Side-chain swaps in a minibinder against a DUF4258 protein

The starting design was a 72-residue minibinder, and its target was a DUF4258 domain-containing protein from Alphaproteobacteria.

Target sequence: MAMPFSLHLPARPIILIGVMTEKPEQKPKVISFGRSARECAEVIRSLAKESRNVFFSEHACERMEERGIMDTEALGVLRLGHIEGEPRQGEEPGEIVVKMVFAKKRERAIGVVTVILKGREKLLVSTVEWEDER

Starting design: DNEEAFRRSVEEIPTRSPEERRAGLATMEAFKRAILAESRRLMGGPPEGIVPASDARLYQLARQLIRQLRAQ

Predicted starting complex, target first:
């Protein structure tokens, strides 16, 4: 989806609002939601391979903006990161809250708090931050 | 790209009439709402106030542009 602001010339034409990607949804693997940290991390990495399974809260987007953390960096943490601490119960039954941490060599570590949503096989990122600022 | 389009839009704000700024604000507000609506469709309902990962940067740029238009 591209910026629709038409004030500047020659402005990029507005991308059709509401047009969905035509890519077919692949059937997700049935993944058992064990409570072990290792199992949760594996679920997160698997789901995050497809960005269509990943969502950000408006709060998380605002925090990334304020902290200068890119969406691609947050996705990278979900795909390549390791769990920090123990999985926690989310606000709704069956939701699991997990913190993933990752740093590329010689780069600052990023922490991503995400919710594994029950029954939807989706991830909802609730917080993104630099680990050296906690 | 979207980063360049954002920068050019911001640079052009001071040269626009009040009517043009109001129209641009309305457009960007509608665009932001469309991102949220698409996210809810993809998610299959609640939770509210979610953004697809593929649109996260666009959402941020829209927010920033709205703030700058309102500061006029």
């Amino acid at each position: 989806m591209a910026m629709p602001f038409s004030l500047h010339l020659p402005a990029r034409p507005i991308i059709l609002i509401g047009v969905m990607t035509e890519k077919p949804e692949q059937k997700p693997k049935v993944i058992s939601f064990g409570r072990s940290a290792r199992e949760c991390a594996e679920v997160i990495r698997s789901l995050a391979k497809e960005s269509r399974n990943v969502f950000f809260s408006e709060h998380a987007c605002e925090r990334m903006e304020e902290r200068g953390i890119m969406d691609t960096e947050a996705l990278g943490v979900l795909r390549l990161g390791h769990i920090e601490g123990e999985p926690r119960q989310g606000e709704e039954p069956g939701e699991i809250v997990v913190k993933m941490v990752f740093a590329k060599k010689r780069e600052r570590a990023i922490g991503v708090v995400t919710v594994i949503l029950k029954g939807r096989e989706k991830l909802l990122v609730s917080t993104v931050e630099w680990e050296d600022e906690r | 790209d979207n980063e360049e389009a954002f920068r050019r839009s911001v640079e052009e704000i001071p040269t626009r009439s009040p009517e043009e700024r109001r129209a641009g604000l309305a457009t960007m507000e509608a665009f932001k709402r469309a991102i949220l609506a698409e996210s809810r469709r993809l998610m299959g309902g609640p939770p509210e106030g979610i953004v697809p990962a593929s649109d996260a940067r666009l959402y941020q740029l829209a927010r920033q542009l709205i703030r700058q238009l309102r500061a006029q």

All structures were predicted, and each reported effect rests on a computed assessment of the interface rather than a measurement.

The binder had three helices and a short strand. Along and beside that strand, its G49, V51 and A53 formed backbone hydrogen bonds with target E58, F56 and V54. Binder L42, M43 and I50 gathered around target F55. The third helix presented Y59, Q60, R63 and R67 to an acidic target surface bearing E58, E62 and E65, while other binder residues met the target's N-terminal segment.

1. The A53E swap was predicted to weaken binding. Glutamate kept alanine's backbone bond and its packing against target V54, F56 and L75, but brought a negative charge near target D71, and the binder shifted. Repulsion between the carboxylates was a likely cause.

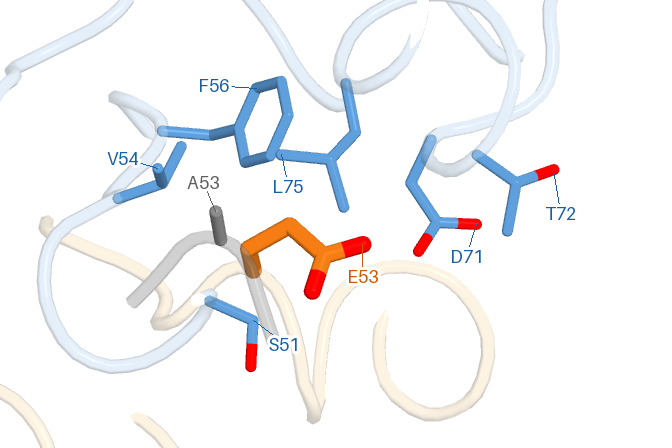
Binder swap A53E, with the old side chain gray, the new one orange, and target residues including V54, F56, D71 and L75 blue. Only one of the repeated predictions is pictured each time, with dashes for its possible hydrogen bonds; a bond that most other predictions lack is treated as absent in the text.

2. For R41H, the computed result was a large improvement. Neither side chain at this second-helix position made steady contact with the target, so the effect was probably indirect. The binder resettled, its N2, I13 and F31 gaining contact with target P10, F5 and R12, respectively, while its S9 left target F5. This mutant became the running best.

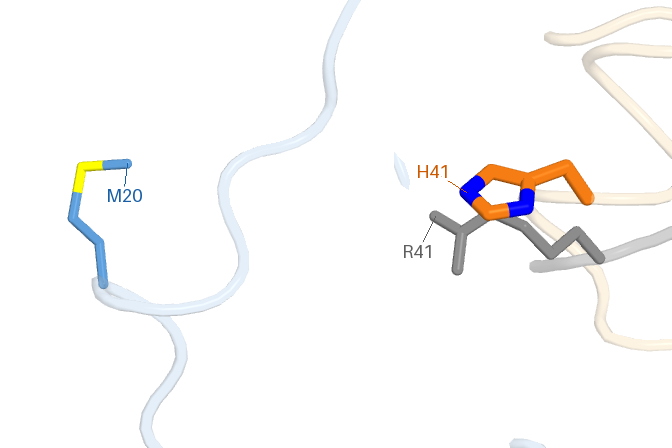
Binder swap R41H, shown with target M20.

3. Relative to the running best, P46Q was predicted to disfavor complex formation. This loop position kept its backbone hydrogen bond to target R120, but binder I13 and R16 lost target F5, and binder F31 lost target R12. Proline's ring restricts the backbone and may have held the loop in a useful shape.

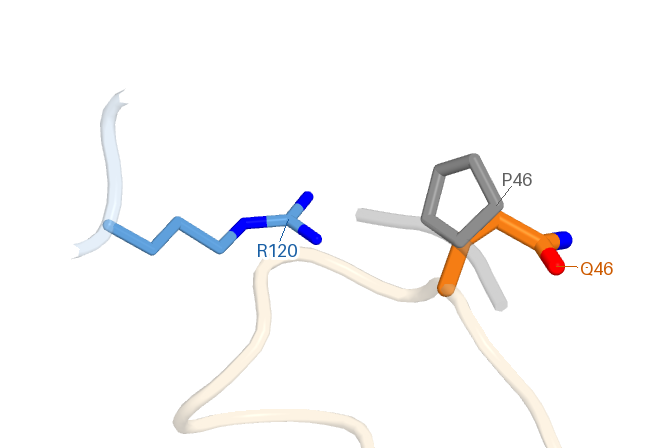
Binder swap P46Q, shown with target R120.

4. Introduced into the running best, Y59R greatly loosened modelled binding. The third-helix tyrosine had hydrogen-bonded to target E58 and lain against both E58 and C61; the mutant could not be placed reliably. Although arginine complements an acidic surface in charge, it apparently could not replace a flat ring tipped with a hydroxyl.

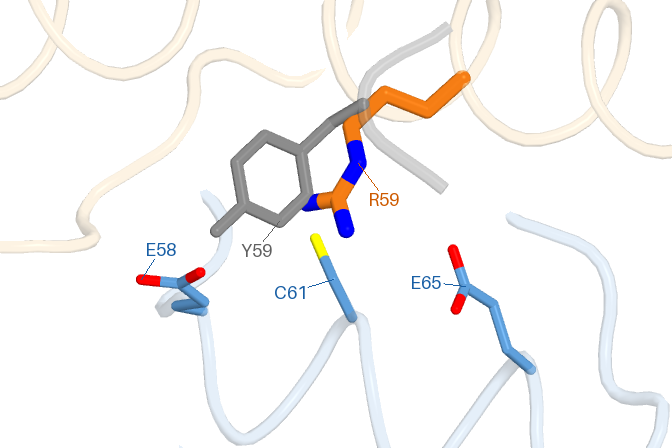
Binder swap Y59R, shown with target E58, C61 and E65.

5. The prediction for R16E was sharply reduced binding. The loop arginine had rested against target P4 and F5, whereas glutamate found no lasting partner. The binder moved, losing contacts that included the hydrogen bond from its Q60 to target C61. Arginine can lie favorably on an aromatic face, which a shorter, negative side chain may have failed to do.

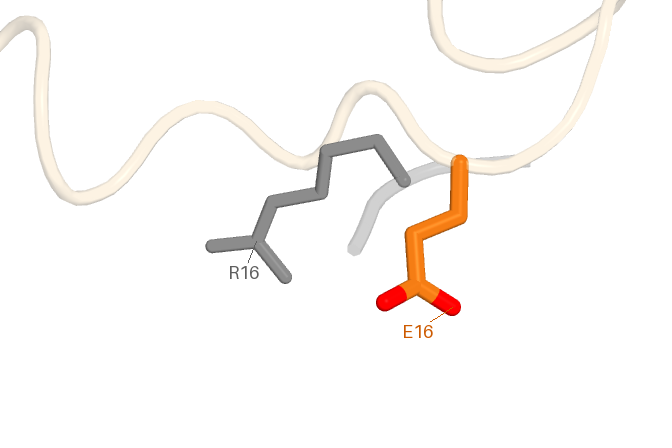
Binder swap R16E, with the old binder overlaid on the new pose and no target residue close enough to draw.

6. The I35L mutant was expected to bind much more weakly than the running best. Isoleucine in the second helix had only grazed target R12, and leucine made no steady contact; binder Q60 also lost its packing against target E65. These small changes did not explain so large an effect.

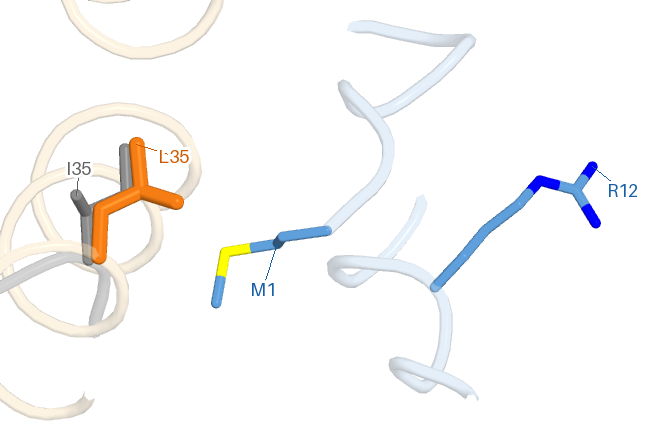
Binder swap I35L, shown with target M1 and R12.

7. In the computational screen, P46I was predicted to weaken binding greatly. The backbone hydrogen bond to target R120 disappeared, as did the contacts of binder N2 and F31 with target P10 and R12. As with glutamine, the result suggested that the loop depended on proline's geometry.

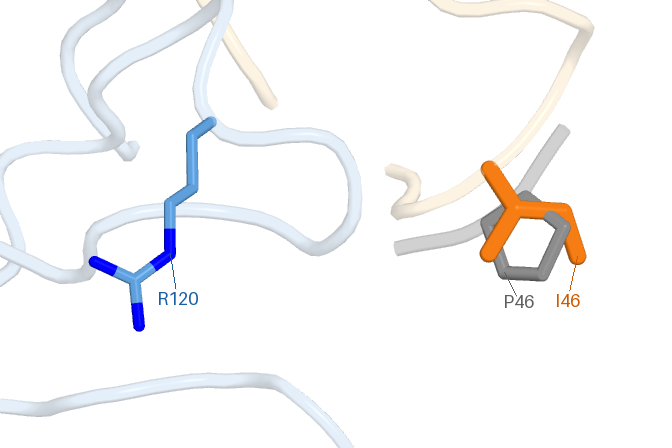
Binder swap P46I, shown with target R120.

8. The Q60R swap amounted to a predicted setback. Both side chains lay against target E65, but arginine hydrogen-bonded to the backbone of target I69 instead of C61. Along the same helix, binder R57 gained a salt bridge to target D71, while binder Q64 left target E65. Glutamine's shorter reach may have suited this site better.

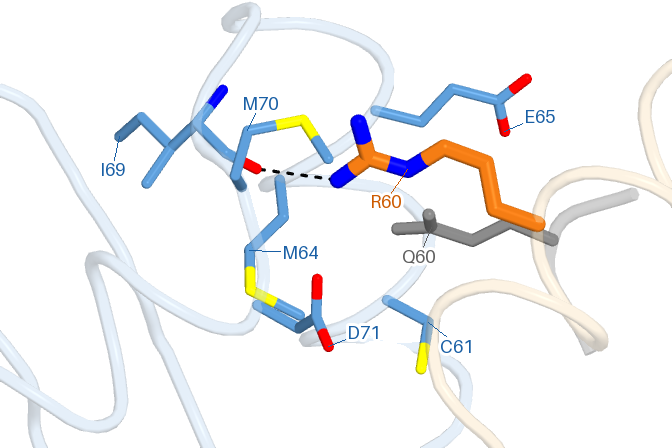
Binder swap Q60R, shown with target residues including C61, E65, I69 and D71.

9. Compared with the running best, P52S appeared in the predictions to favor complex formation. Serine, like proline, lay against target F55. Binder R57 gained target M70, while the contacts that binder N2, I13 and F31 had acquired with R41H were lost. Serine may have let the strand adopt a more relaxed shape, though the contacts did not establish this. The swap was carried forward with R41H.

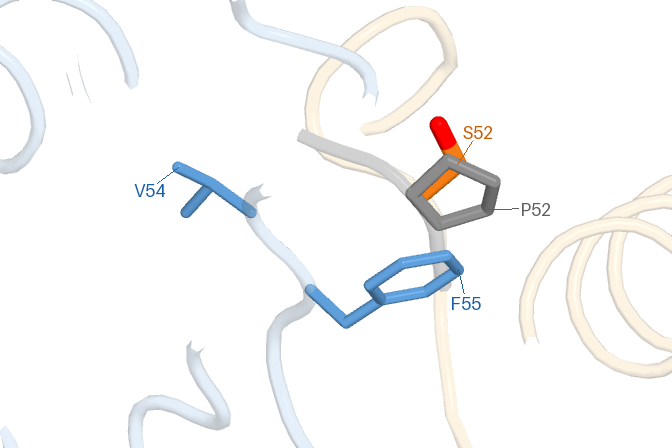
Binder swap P52S, shown with target V54 and F55.

10. Built into the running best, S39G loosened predicted binding considerably. Both residues merely brushed target F55, although the binder shifted and its R63 gained packing against target E65. The contacts offered little explanation; glycine's flexibility may have unsettled the second helix.

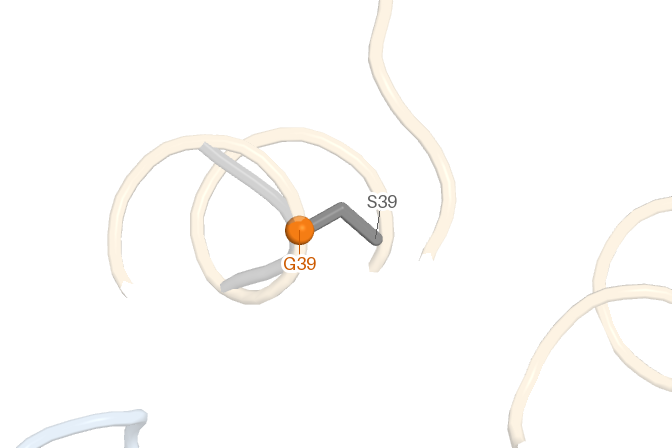
Binder swap S39G, with the old binder overlaid on the new pose and no target residue near enough to show.

11. For R57I, the prediction was a steep reduction in binding. Arginine in the third helix had leaned on target M70, whereas isoleucine only skimmed target D71. The pose changed, and binder R63 lost its salt bridge to target E62. A long, positive side chain probably suited this acidic neighborhood better than a short, branched hydrocarbon.

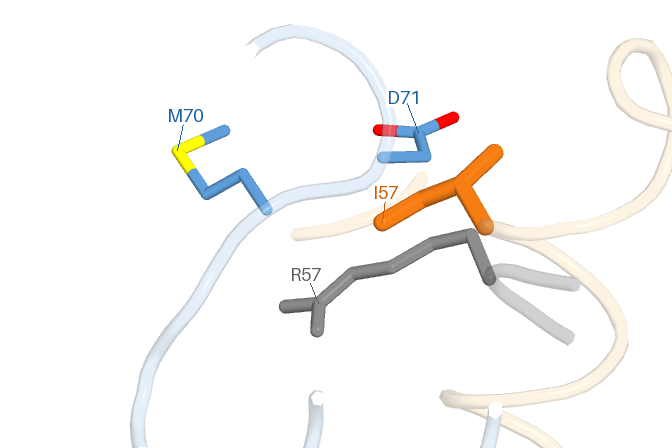
Binder swap R57I, shown with target M70 and D71.

12. The Y59K mutant was expected to bind far more weakly than the running best. Tyrosine had supplied a hydrogen bond to target E58 and packing against target C61, and with lysine no dependable arrangement of the complex emerged. A flexible cation again seemed a poor substitute for the ring.

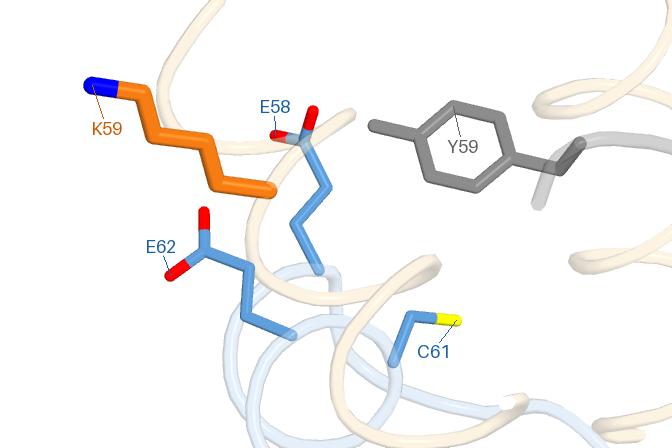
Binder swap Y59K, with the mutant overlaid on the earlier pose, shown with target E58, C61 and E62.

13. Screened again, now alongside P52S, Y59R was predicted to weaken binding severely. Where tyrosine had engaged target E58 and C61, arginine once more left the binder's placement uncertain. The preference for tyrosine thus held in both backgrounds.

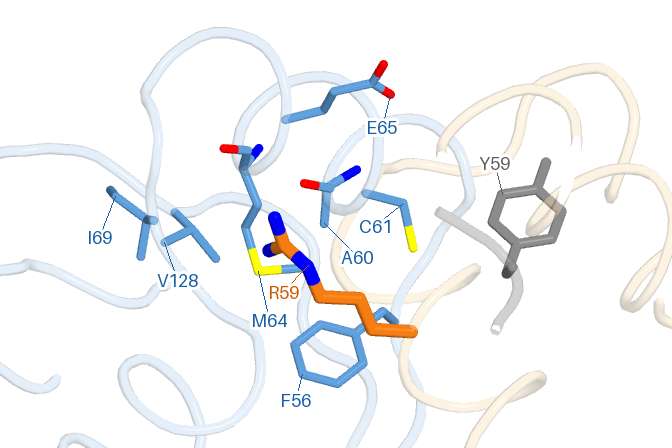
Binder swap Y59R, with the mutant overlaid on the earlier pose, shown with target residues including F56, C61, M64 and E65.

14. The computed verdict on A53F was a roughly neutral change. Phenylalanine retained the backbone bond to target V54 and contact with target S51, V54, F56 and L75, and also reached D71 and T72. The site seemed to accept bulk without rewarding it, which supported charge as glutamate's earlier problem. Alanine was kept.

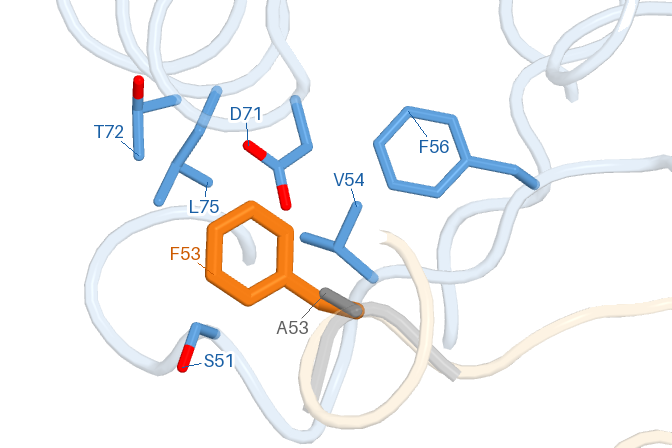
Binder swap A53F, with the old binder overlaid on the new pose, shown with target S51, V54, F56, D71, T72 and L75.

15. Relative to the running best, T27A seemed to leave modelled complex formation essentially unaffected. Neither residue at this second-helix position engaged the target steadily, and a new contact between binder A5 and target H8 brought no evident benefit. The swap was not retained.

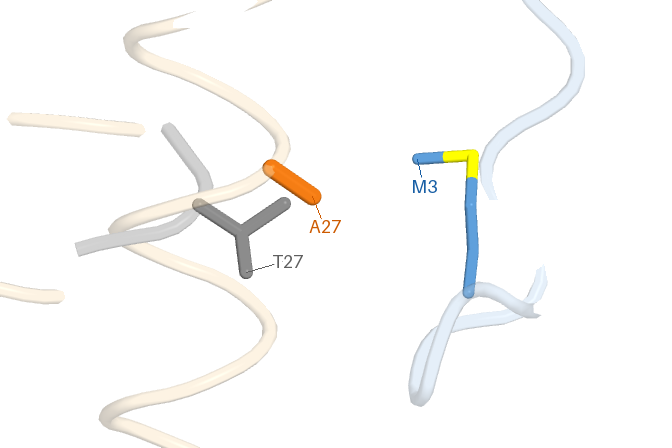
Binder swap T27A, shown with target M3.

16. Placed in the running best, A56V tightened predicted binding. Valine kept alanine's contacts with target F56 and D71 and added C61. As the binder shifted, its Y59 gained packing against target E58, and its Q60 and Q64 against target E65, while its R57 left target M70. The extra methyl groups may have filled a gap and seated the third helix more snugly. This swap was kept.

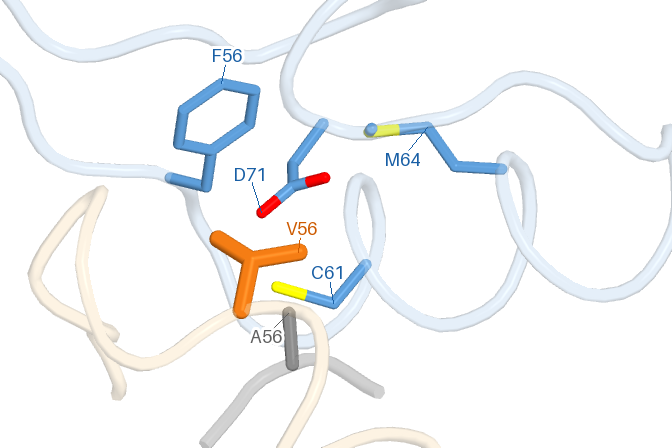
Binder swap A56V, shown with target F56, C61, M64 and D71.

The best design overall carried R41H, P52S and A56V. Its interface was modelled with confidence, and its predicted binding was far better than that of the starting design.

Final design: DNEEAFRRSVEEIPTRSPEERRAGLATMEAFKRAILAESRHLMGGPPEGIVSASDVRLYQLARQLIRQLRAQ

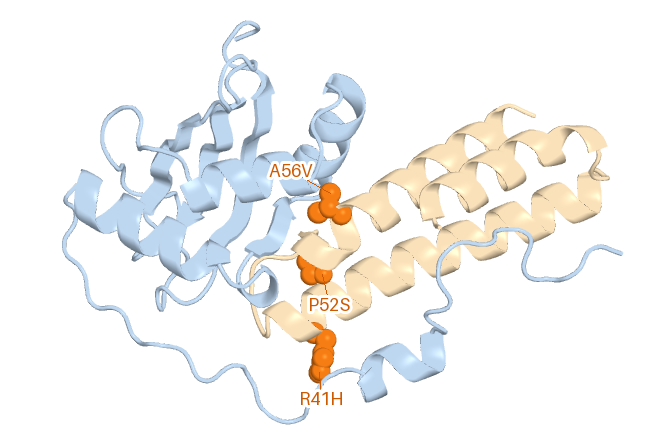
The whole final complex, with the target pale blue, the binder pale orange, and the side chains changed by R41H, P52S and A56V as orange spheres.

The predictions favored a binder that paired its backbone with target V54, F56 and E58 through positions 53, 51 and 49, and surrounded target F55 with nonpolar side chains such as L42, M43 and I50. In the binder, serine was preferred to proline at 52 and valine to alanine at 56, while 53 accepted a small or large nonpolar residue. The target's acidic helix was best met by binder Y59 and Q60, which combined packing with hydrogen bonds. Binder R63 and R67 supplied salt bridges there, and binder E38 and D55 paired with target R12, though none of these was varied.

The predictions disfavored an acid at binder position 53, near target D71, and the cations tried at binder 59 and 60, despite the nearby target glutamates. They also argued for keeping binder R16, I35, S39, P46 and R57, and for histidine at 41, showing that residues with little direct contact in the final complex could still matter greatly.